A nanobody against a MarR family regulator

A histidine on one of the target's helices is ringed by backbone hydrogen bonds from the starting nanobody's CDR2 loop, at a site that mixes aromatic and acidic side chains. The target is a MarR family winged helix-turn-helix transcriptional regulator from Apilactobacillus kunkeei. Every structure and binding effect described here is computed, not measured.

Target sequence: MHPTNLQNNLISMQISVIDFLTLFKDQEMFQKDIEHEFNIRRSTASTLLKRMEDKGLIRRAESNKDARQKQVILTDLAVQYEDDIQKFKVETQQQIHSFLSDEEYASLESSLDKIIKHMGD

Starting nanobody: QVQLVESGGGLVQAGDSLRLSCAASGRTFERISLGWFRQAPGKERERVASILRAGGRTDYADSVKGRFTISRDNAKRTLYLQMNTLKPEDTAVYYCAANVAFLLSYWGQGTQVTVSS

The predicted pose of the binder on its target:
């Protein structure tokens, strides 16, 4: 299985940001929402979003709700990757599952949940 | 993985109130950004309300502002949607959905809300 276009064009953090913004596409989203969602510092979020902007994945726009902040909006290019992101998610899960028994896979999911819980503190 | 189960839907009359619940199974509820969405027959699914993970903000679609309230109870691992002053145009299947940072998004199966005039 070869999700080459996704692997060649996006890093994993950019994938996560696109997925997050896709779910909440019907509302204004700001850099602070991304900082909060991913528990990253403002400087890290600024660098990430600048790189995404340079790749044409996001654009900034004036807010109708808060003049002090600019919206972060997915471009058509990022939206075109949504199907590829879903395929990548499914294929990655299938690949991992092919290496692991059902019990091992369930254990992996449980372990990752514990890690994520503690990292978010 | 996160499983989401909506409940509390039903048939009500215009002007009535209804509270929807979304029970989340899994150990990451505190880190989950959540939303209520709805889909009426023949229409695209639309966001109704959102509440970003703990400490995050809430947001409402213009069509429900002042009538609907989203809230979460982390101890019960439950998301709520309080729907007041219901209108026939609120008739839809209501879904909860979650984004777990780095684990992506999950959807519930939906609960029907029907508002008769």
């Amino acid at each position: 299985m070869h999700p080459t276009n996704l692997q060649n064009n996006l890093i994993s953090m950019q994938i996560s940001v696109i997925d997050f913004l896709t779910l909440f596409k019907d509302q204004e989203m700001f850099q602070k929402d991304i900082e909060h969602e991913f528990n990253i510092r403002r400087s890290t979020a600024s660098t990430l979003l600048k790189r995404m902007e340079d790749k044409g994945l996001i654009r900034r726009a004036e807010s109708n709700k808060d003049a002090r902040q600019k919206q972060v909006i997915l471009t058509d290019l990022a939206v075109q990757y949504e199907d590829d992101i879903q395929k990548f998610k499914v294929e990655t899960q299938q690949q991992i599952h092919s290496f692991l028994s059902d019990e091992e896979y369930a254990s992996l999911e449980s372990s990752l949940d514990k890690i994520i819980k503690h990292m978010g503190d | 993985q996160v499983q989401l189960v909506e409940s509390g839907g039903g048939l009500v009359q215009a002007g009535d109130s209804l509270r929807l619940s979304c029970a989340a199974s899994g150990r990451t509820f505190e880190r989950i950004s959540l939303g209520w969405f709805r889909q009426a027959p023949g229409k695209e699914r639309e966001r109704v309300a959102s509440i970003l993970r703990a400490g995050g903000r809430t947001d409402y679609a213009d069509s429900v502002k002042g009538r609907f309230t989203i809230s979460r109870d982390n101890a019960k691992r439950t998301l709520y949607l309080q729907m007041n002053t219901l209108k026939p145009e609120d008739t839809a299947v209501y879904y909860c959905a979650a984004n777990v940072a780095f684990l992506l998004s999950y959807w519930g199966q939906g609960t029907q809300v029907t508002v008769s005039s």

Residues are numbered sequentially along each chain, with no antibody scheme. Every change is to the binder, and each mutant is compared with the current lead, initially the starting nanobody.

A54Y is expected to weaken the complex. The backbone of Ala54 in CDR2 hydrogen-bonds to that histidine, target His36. Tyrosine only grazes it, and binder Arg53 stops packing against it too. The large ring may disturb the loop's fit.

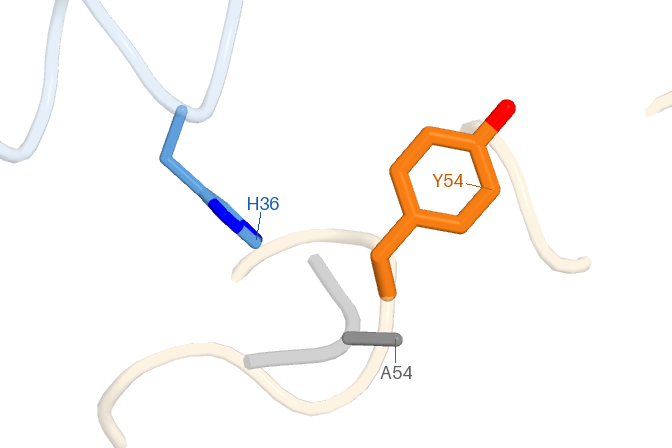
A54Y beside target His36, with the old side chain gray, the new one orange and target residues blue. Dashes in these pictures mark polar contacts in a single prediction; the description keeps to bonds found in a majority of the models.

A97E with A101F, both in CDR3, is a probable severe impairment. Ala97 lies at the edge of target Leu23, and Ala101 rests against target Glu37 and Phe38. The mutant yields no reliable pose. A carboxylate beside leucine or a crowded ring could be responsible, but the two cannot be separated.

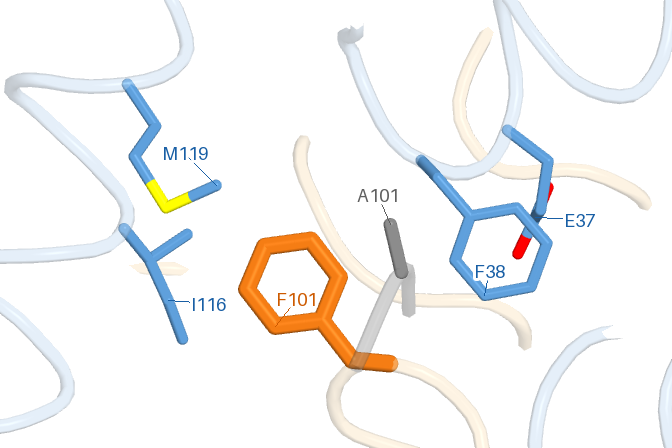
A101F with target Glu37, Phe38, Ile116 and Met119.

Checked in silico, R27W with S105T looks like a wash. Arg27 in CDR1 only brushes target Asp113, whereas tryptophan lies against target Glu109, Leu112, Asp113 and Ile116. In CDR3, Thr105 keeps serine's hydrogen bonds to target Asp19 and adds contact with Leu23. The extra packing brings no evident gain, and the lead stays.

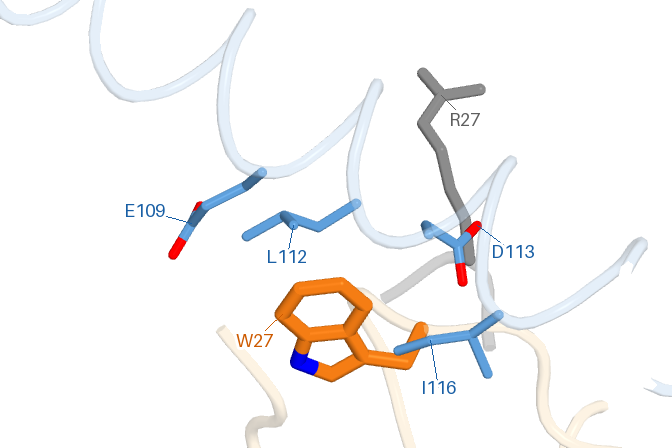
R27W with target Glu109, Leu112, Asp113 and Ile116, the old binder overlaid on the new pose.

Here is what F102V does: it sharply lowers predicted affinity. Phe102 in CDR3 sits against target Met13 and Phe38, and with valine no dependable pose emerges. The short, branched side chain probably cannot fill the hydrophobic space that the ring occupies.

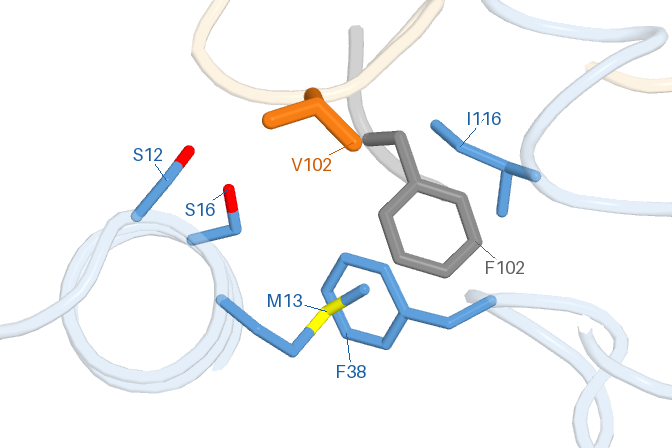
F102V with target Ser12, Met13, Ser16, Phe38 and Ile116.

S33G with N99R is expected to loosen the complex. Ser33 in CDR1 packs against target Phe24 and hydrogen-bonds to Glu37, and glycine gives up both. Asn99 in CDR3 hydrogen-bonds to target Asp19 and touches Phe20, while arginine forms a salt bridge with Glu37 instead. The pose shifts, and framework Arg47 loses its hydrogen bonds to target Asp26. The new charge pair apparently does not cover these losses.

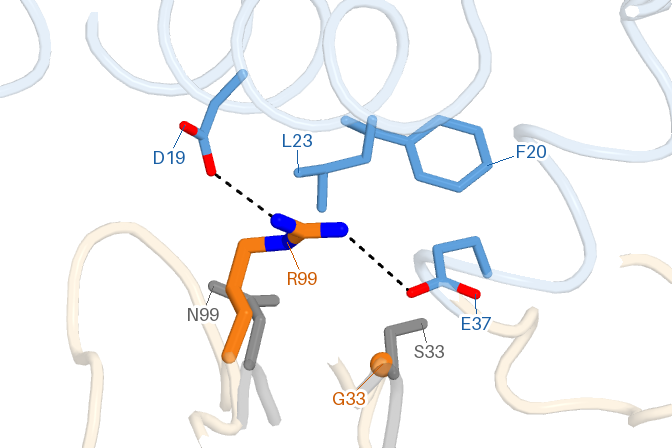
N99R and S33G with target Asp19, Phe20, Leu23 and Glu37, the old binder overlaid on the new pose.

For R53D with R57S, the forecast is a major impairment, with no trustworthy pose. In CDR2, Arg53 packs against target His36 and Glu37. Arg57 forms a salt bridge with target Asp33, hydrogen-bonds to the Glu28 backbone and leans on Phe30. Removing both positive charges and adding a negative one plausibly sets the loop against this acidic surface.

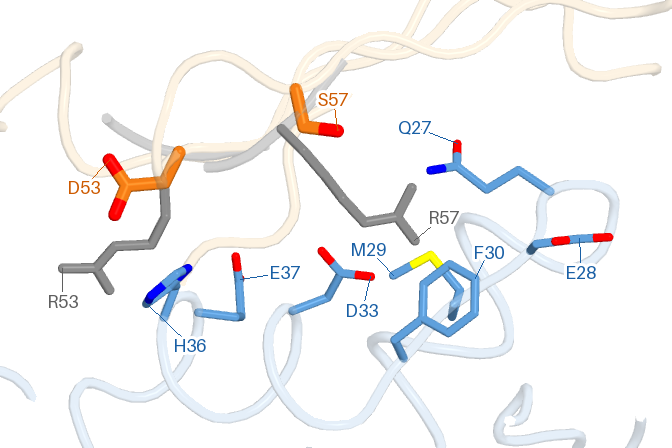
R53D and R57S with target Gln27 through Phe30, Asp33, His36 and Glu37.

In silico, N99W looks like a steep downgrade. Asparagine fits between target Asp19 and Phe20, but the tryptophan mutant cannot be placed with confidence. Its double ring is probably too large for the space.

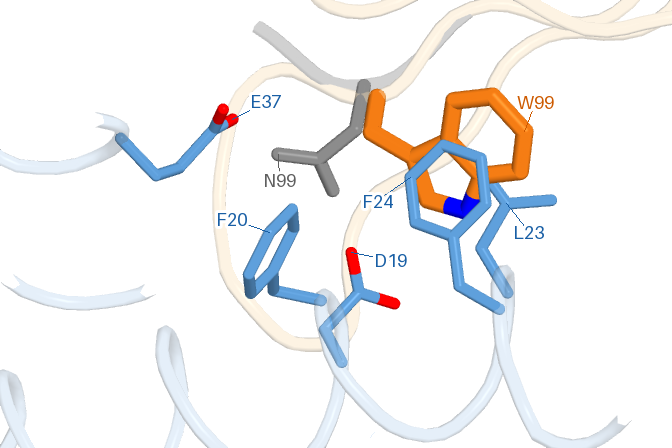
N99W near target Asp19, Phe20, Leu23, Phe24 and Glu37, the mutant overlaid on the earlier pose.

N99Q greatly lowers predicted affinity and likewise leaves no credible pose. Glutamine keeps the amide that hydrogen-bonds to target Asp19 but carries it one carbon farther out. The position therefore seems sensitive to reach and shape as well as chemistry.

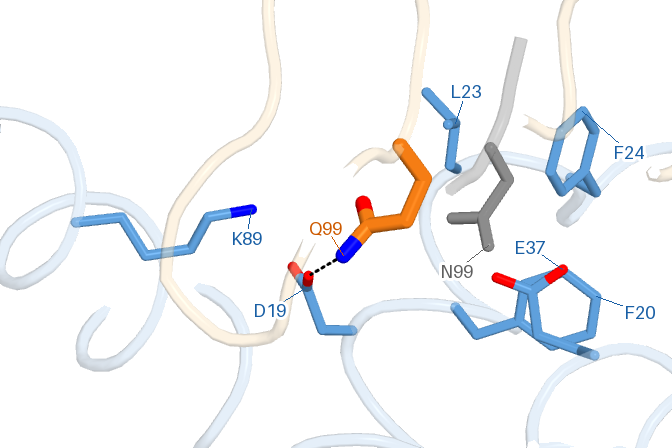
N99Q with target Asp19, Phe20, Leu23, Phe24, Glu37 and Lys89.

V100L with L104G, both in CDR3, is expected to strengthen the complex. Position 100 has no stable target contact with either residue. Leu104 packs against target Lys89, whereas glycine merely skims Asp19, and binder Asn99 and Ser105 lose hydrogen bonds to that aspartate. The contacts do not explain the gain, though the loop may sit more comfortably. This mutant becomes the current lead.

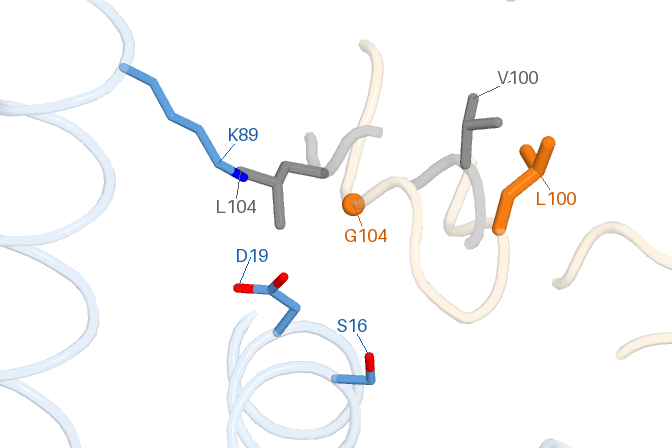
V100L and L104G with target Ser16, Asp19 and Lys89.

R31L on this lead is a probable wash. Arg31 in CDR1 has no persistent partner, and leucine settles against target Lys117. That small addition appears insufficient, and the change is not kept.

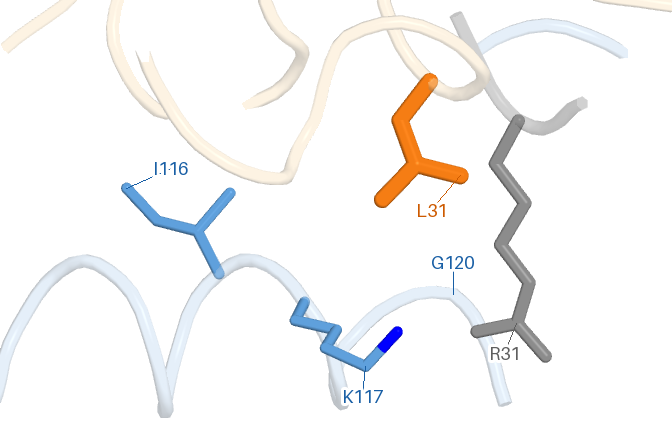
R31L with target Ile116, Lys117 and Gly120.

By computation, R57S with N99H comes out about even. Serine gives up arginine's hold on target Glu28, Phe30 and Asp33. Where Asn99 now only packs against target Phe20, histidine hydrogen-bonds to Asp19 and Glu37 and contacts both Phe20 and Phe38. A gain in one loop may offset a loss in the other, and the lead stands.

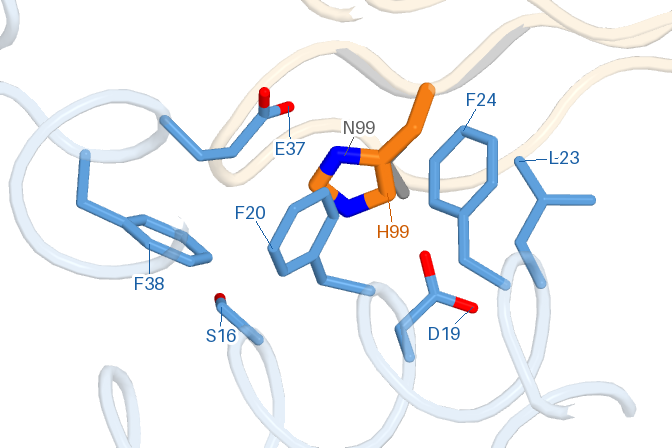
N99H with target Asp19, Phe20, Glu37, Phe38 and neighbors, the old binder overlaid on the new pose.

R57G with F102Y leaves predicted affinity roughly unchanged. Glycine loses all of arginine's target contacts. Tyr102 keeps phenylalanine's packing against target Met13 and Phe38, drops Ser16, and adds a hydrogen bond to the Phe38 backbone. An aromatic ring seems to serve here with or without a hydroxyl, though the pairing hides each change's own effect. Neither is kept.

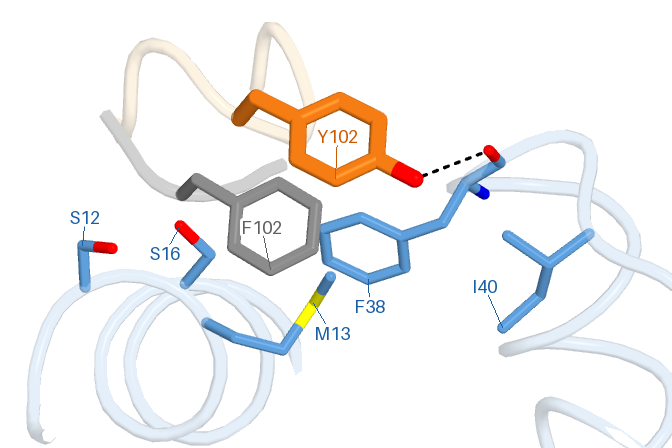
F102Y with target Ser12, Met13, Ser16, Phe38 and Ile40.

N99H with L103S is expected to tighten the complex. His99 extends asparagine's contact with target Phe20 to Asp19, Glu37 and Phe38, and hydrogen-bonds to Glu37. A compact, polar ring plausibly suits this mixture of acids and aromatics. Position 103 in CDR3 makes no lasting contact before or after, but serine may still contribute. Both changes enter the current lead.

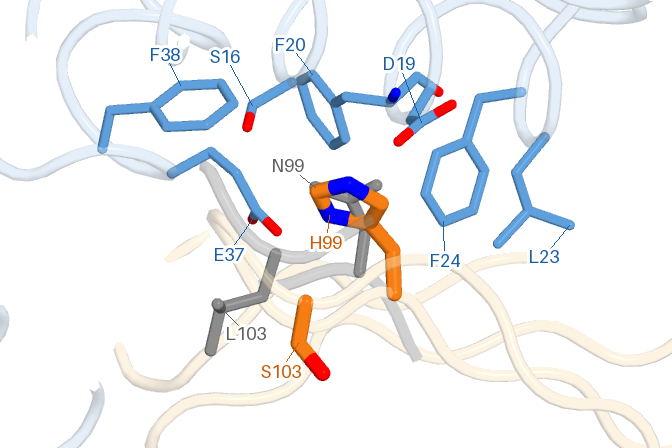
N99H and L103S near target Asp19, Phe20, Glu37 and Phe38.

R57F is a probable impairment. Phenylalanine finds no steady partner, so the salt bridge to target Asp33, the hydrogen bond to the Glu28 backbone and the packing against Phe30 all go. This suggests that arginine is useful, and that its loss in the two level mutants may have been offset by the accompanying changes.

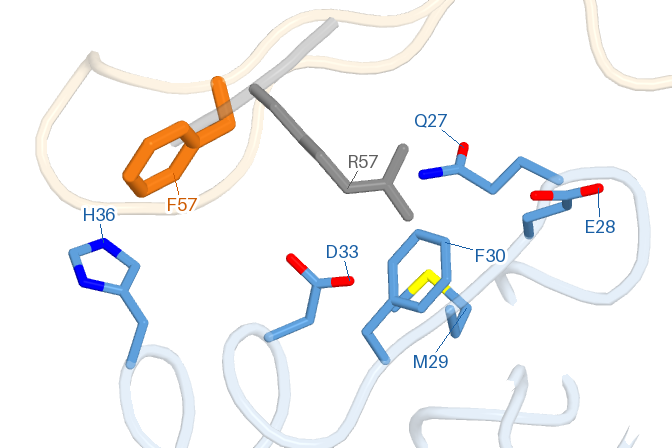
R57F with target Gln27 through Phe30, Asp33 and His36.

Checked in silico on the current lead, R31L looks like an upgrade. Arg31 scarcely reaches target Lys117, whereas leucine packs against Asp113, Ile116 and Lys117. Binder Gln1 also gains hydrogen bonds to target Gln93 and Glu109, and binder Arg27 meets Glu109. The same change was neutral before N99H and L103S, so its value appears to depend on how the rest of the binder sits. It is carried forward.

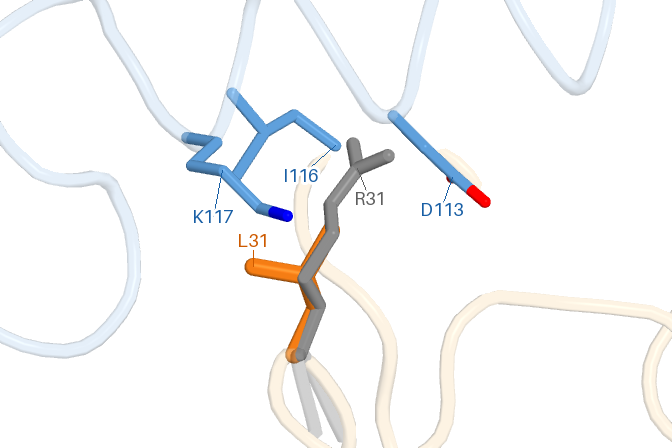
R31L with target Asp113, Ile116 and Lys117, the old binder overlaid on the new pose.

A54G with S103Y lowers predicted affinity. Glycine, like tyrosine earlier, loses the backbone hydrogen bond from position 54 to target His36. Tyr103 packs against target Leu112 and Ile116 but gives up serine's backbone hydrogen bond to Gln93, and binder Thr28 loses its hydrogen bonds to target Asp113. Either change could account for the decline.

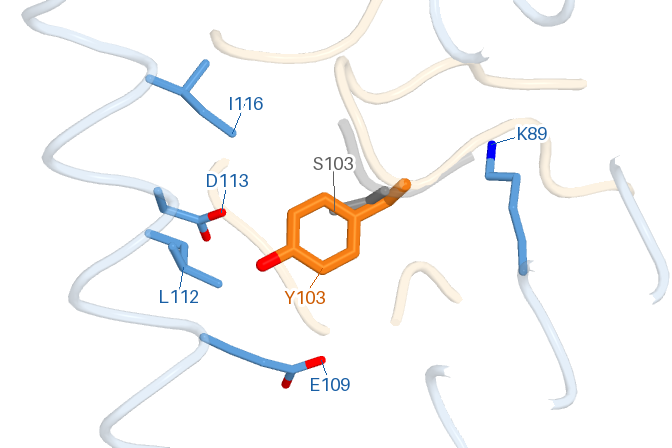
S103Y with target Lys89, Glu109, Leu112, Asp113 and Ile116.

The best design overall carries R31L, N99H, V100L, L103S and L104G. It is predicted to bind far better than the start, with a confidently modelled interface.

Final nanobody: QVQLVESGGGLVQAGDSLRLSCAASGRTFELISLGWFRQAPGKERERVASILRAGGRTDYADSVKGRFTISRDNAKRTLYLQMNTLKPEDTAVYYCAAHLAFSGSYWGQGTQVTVSS

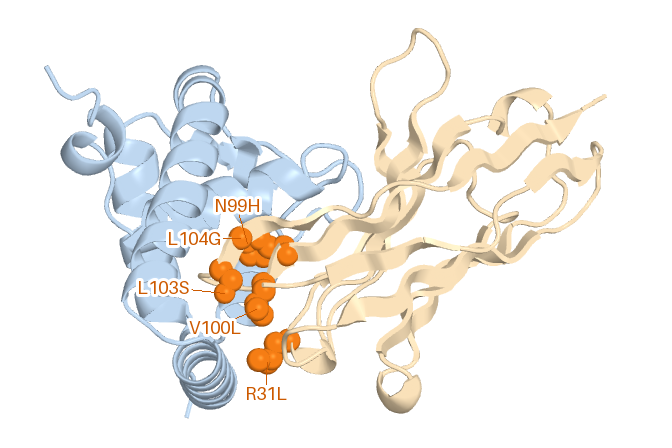
The whole final complex, target pale blue and binder pale orange, with changed side chains as orange spheres.

The predictions favor a binder anchored by CDR3, with an aromatic ring at 102 against target Met13 and Phe38 and histidine at 99 among target Asp19, Phe20, Glu37 and Phe38. In CDR2 they favor alanine at 54 beside target His36, and arginines at 53 and 57 facing the acidic surface. In CDR1, Ser33 bridges target Phe24 and Glu37, while leucine at 31 suits target Ile116 and Lys117 once the CDR3 changes are present. Leu100, Ser103 and Gly104 belong to the favored loop, although none is tested alone.

The predictions disfavor valine at 102, tryptophan or glutamine at 99, tyrosine at 54 and phenylalanine at 57. Glu97, Phe101, Asp53, Gly33, Arg99, Gly54 and Tyr103 warrant caution, though each appears only in a pair. Throughout, fit seems to matter more than added contact.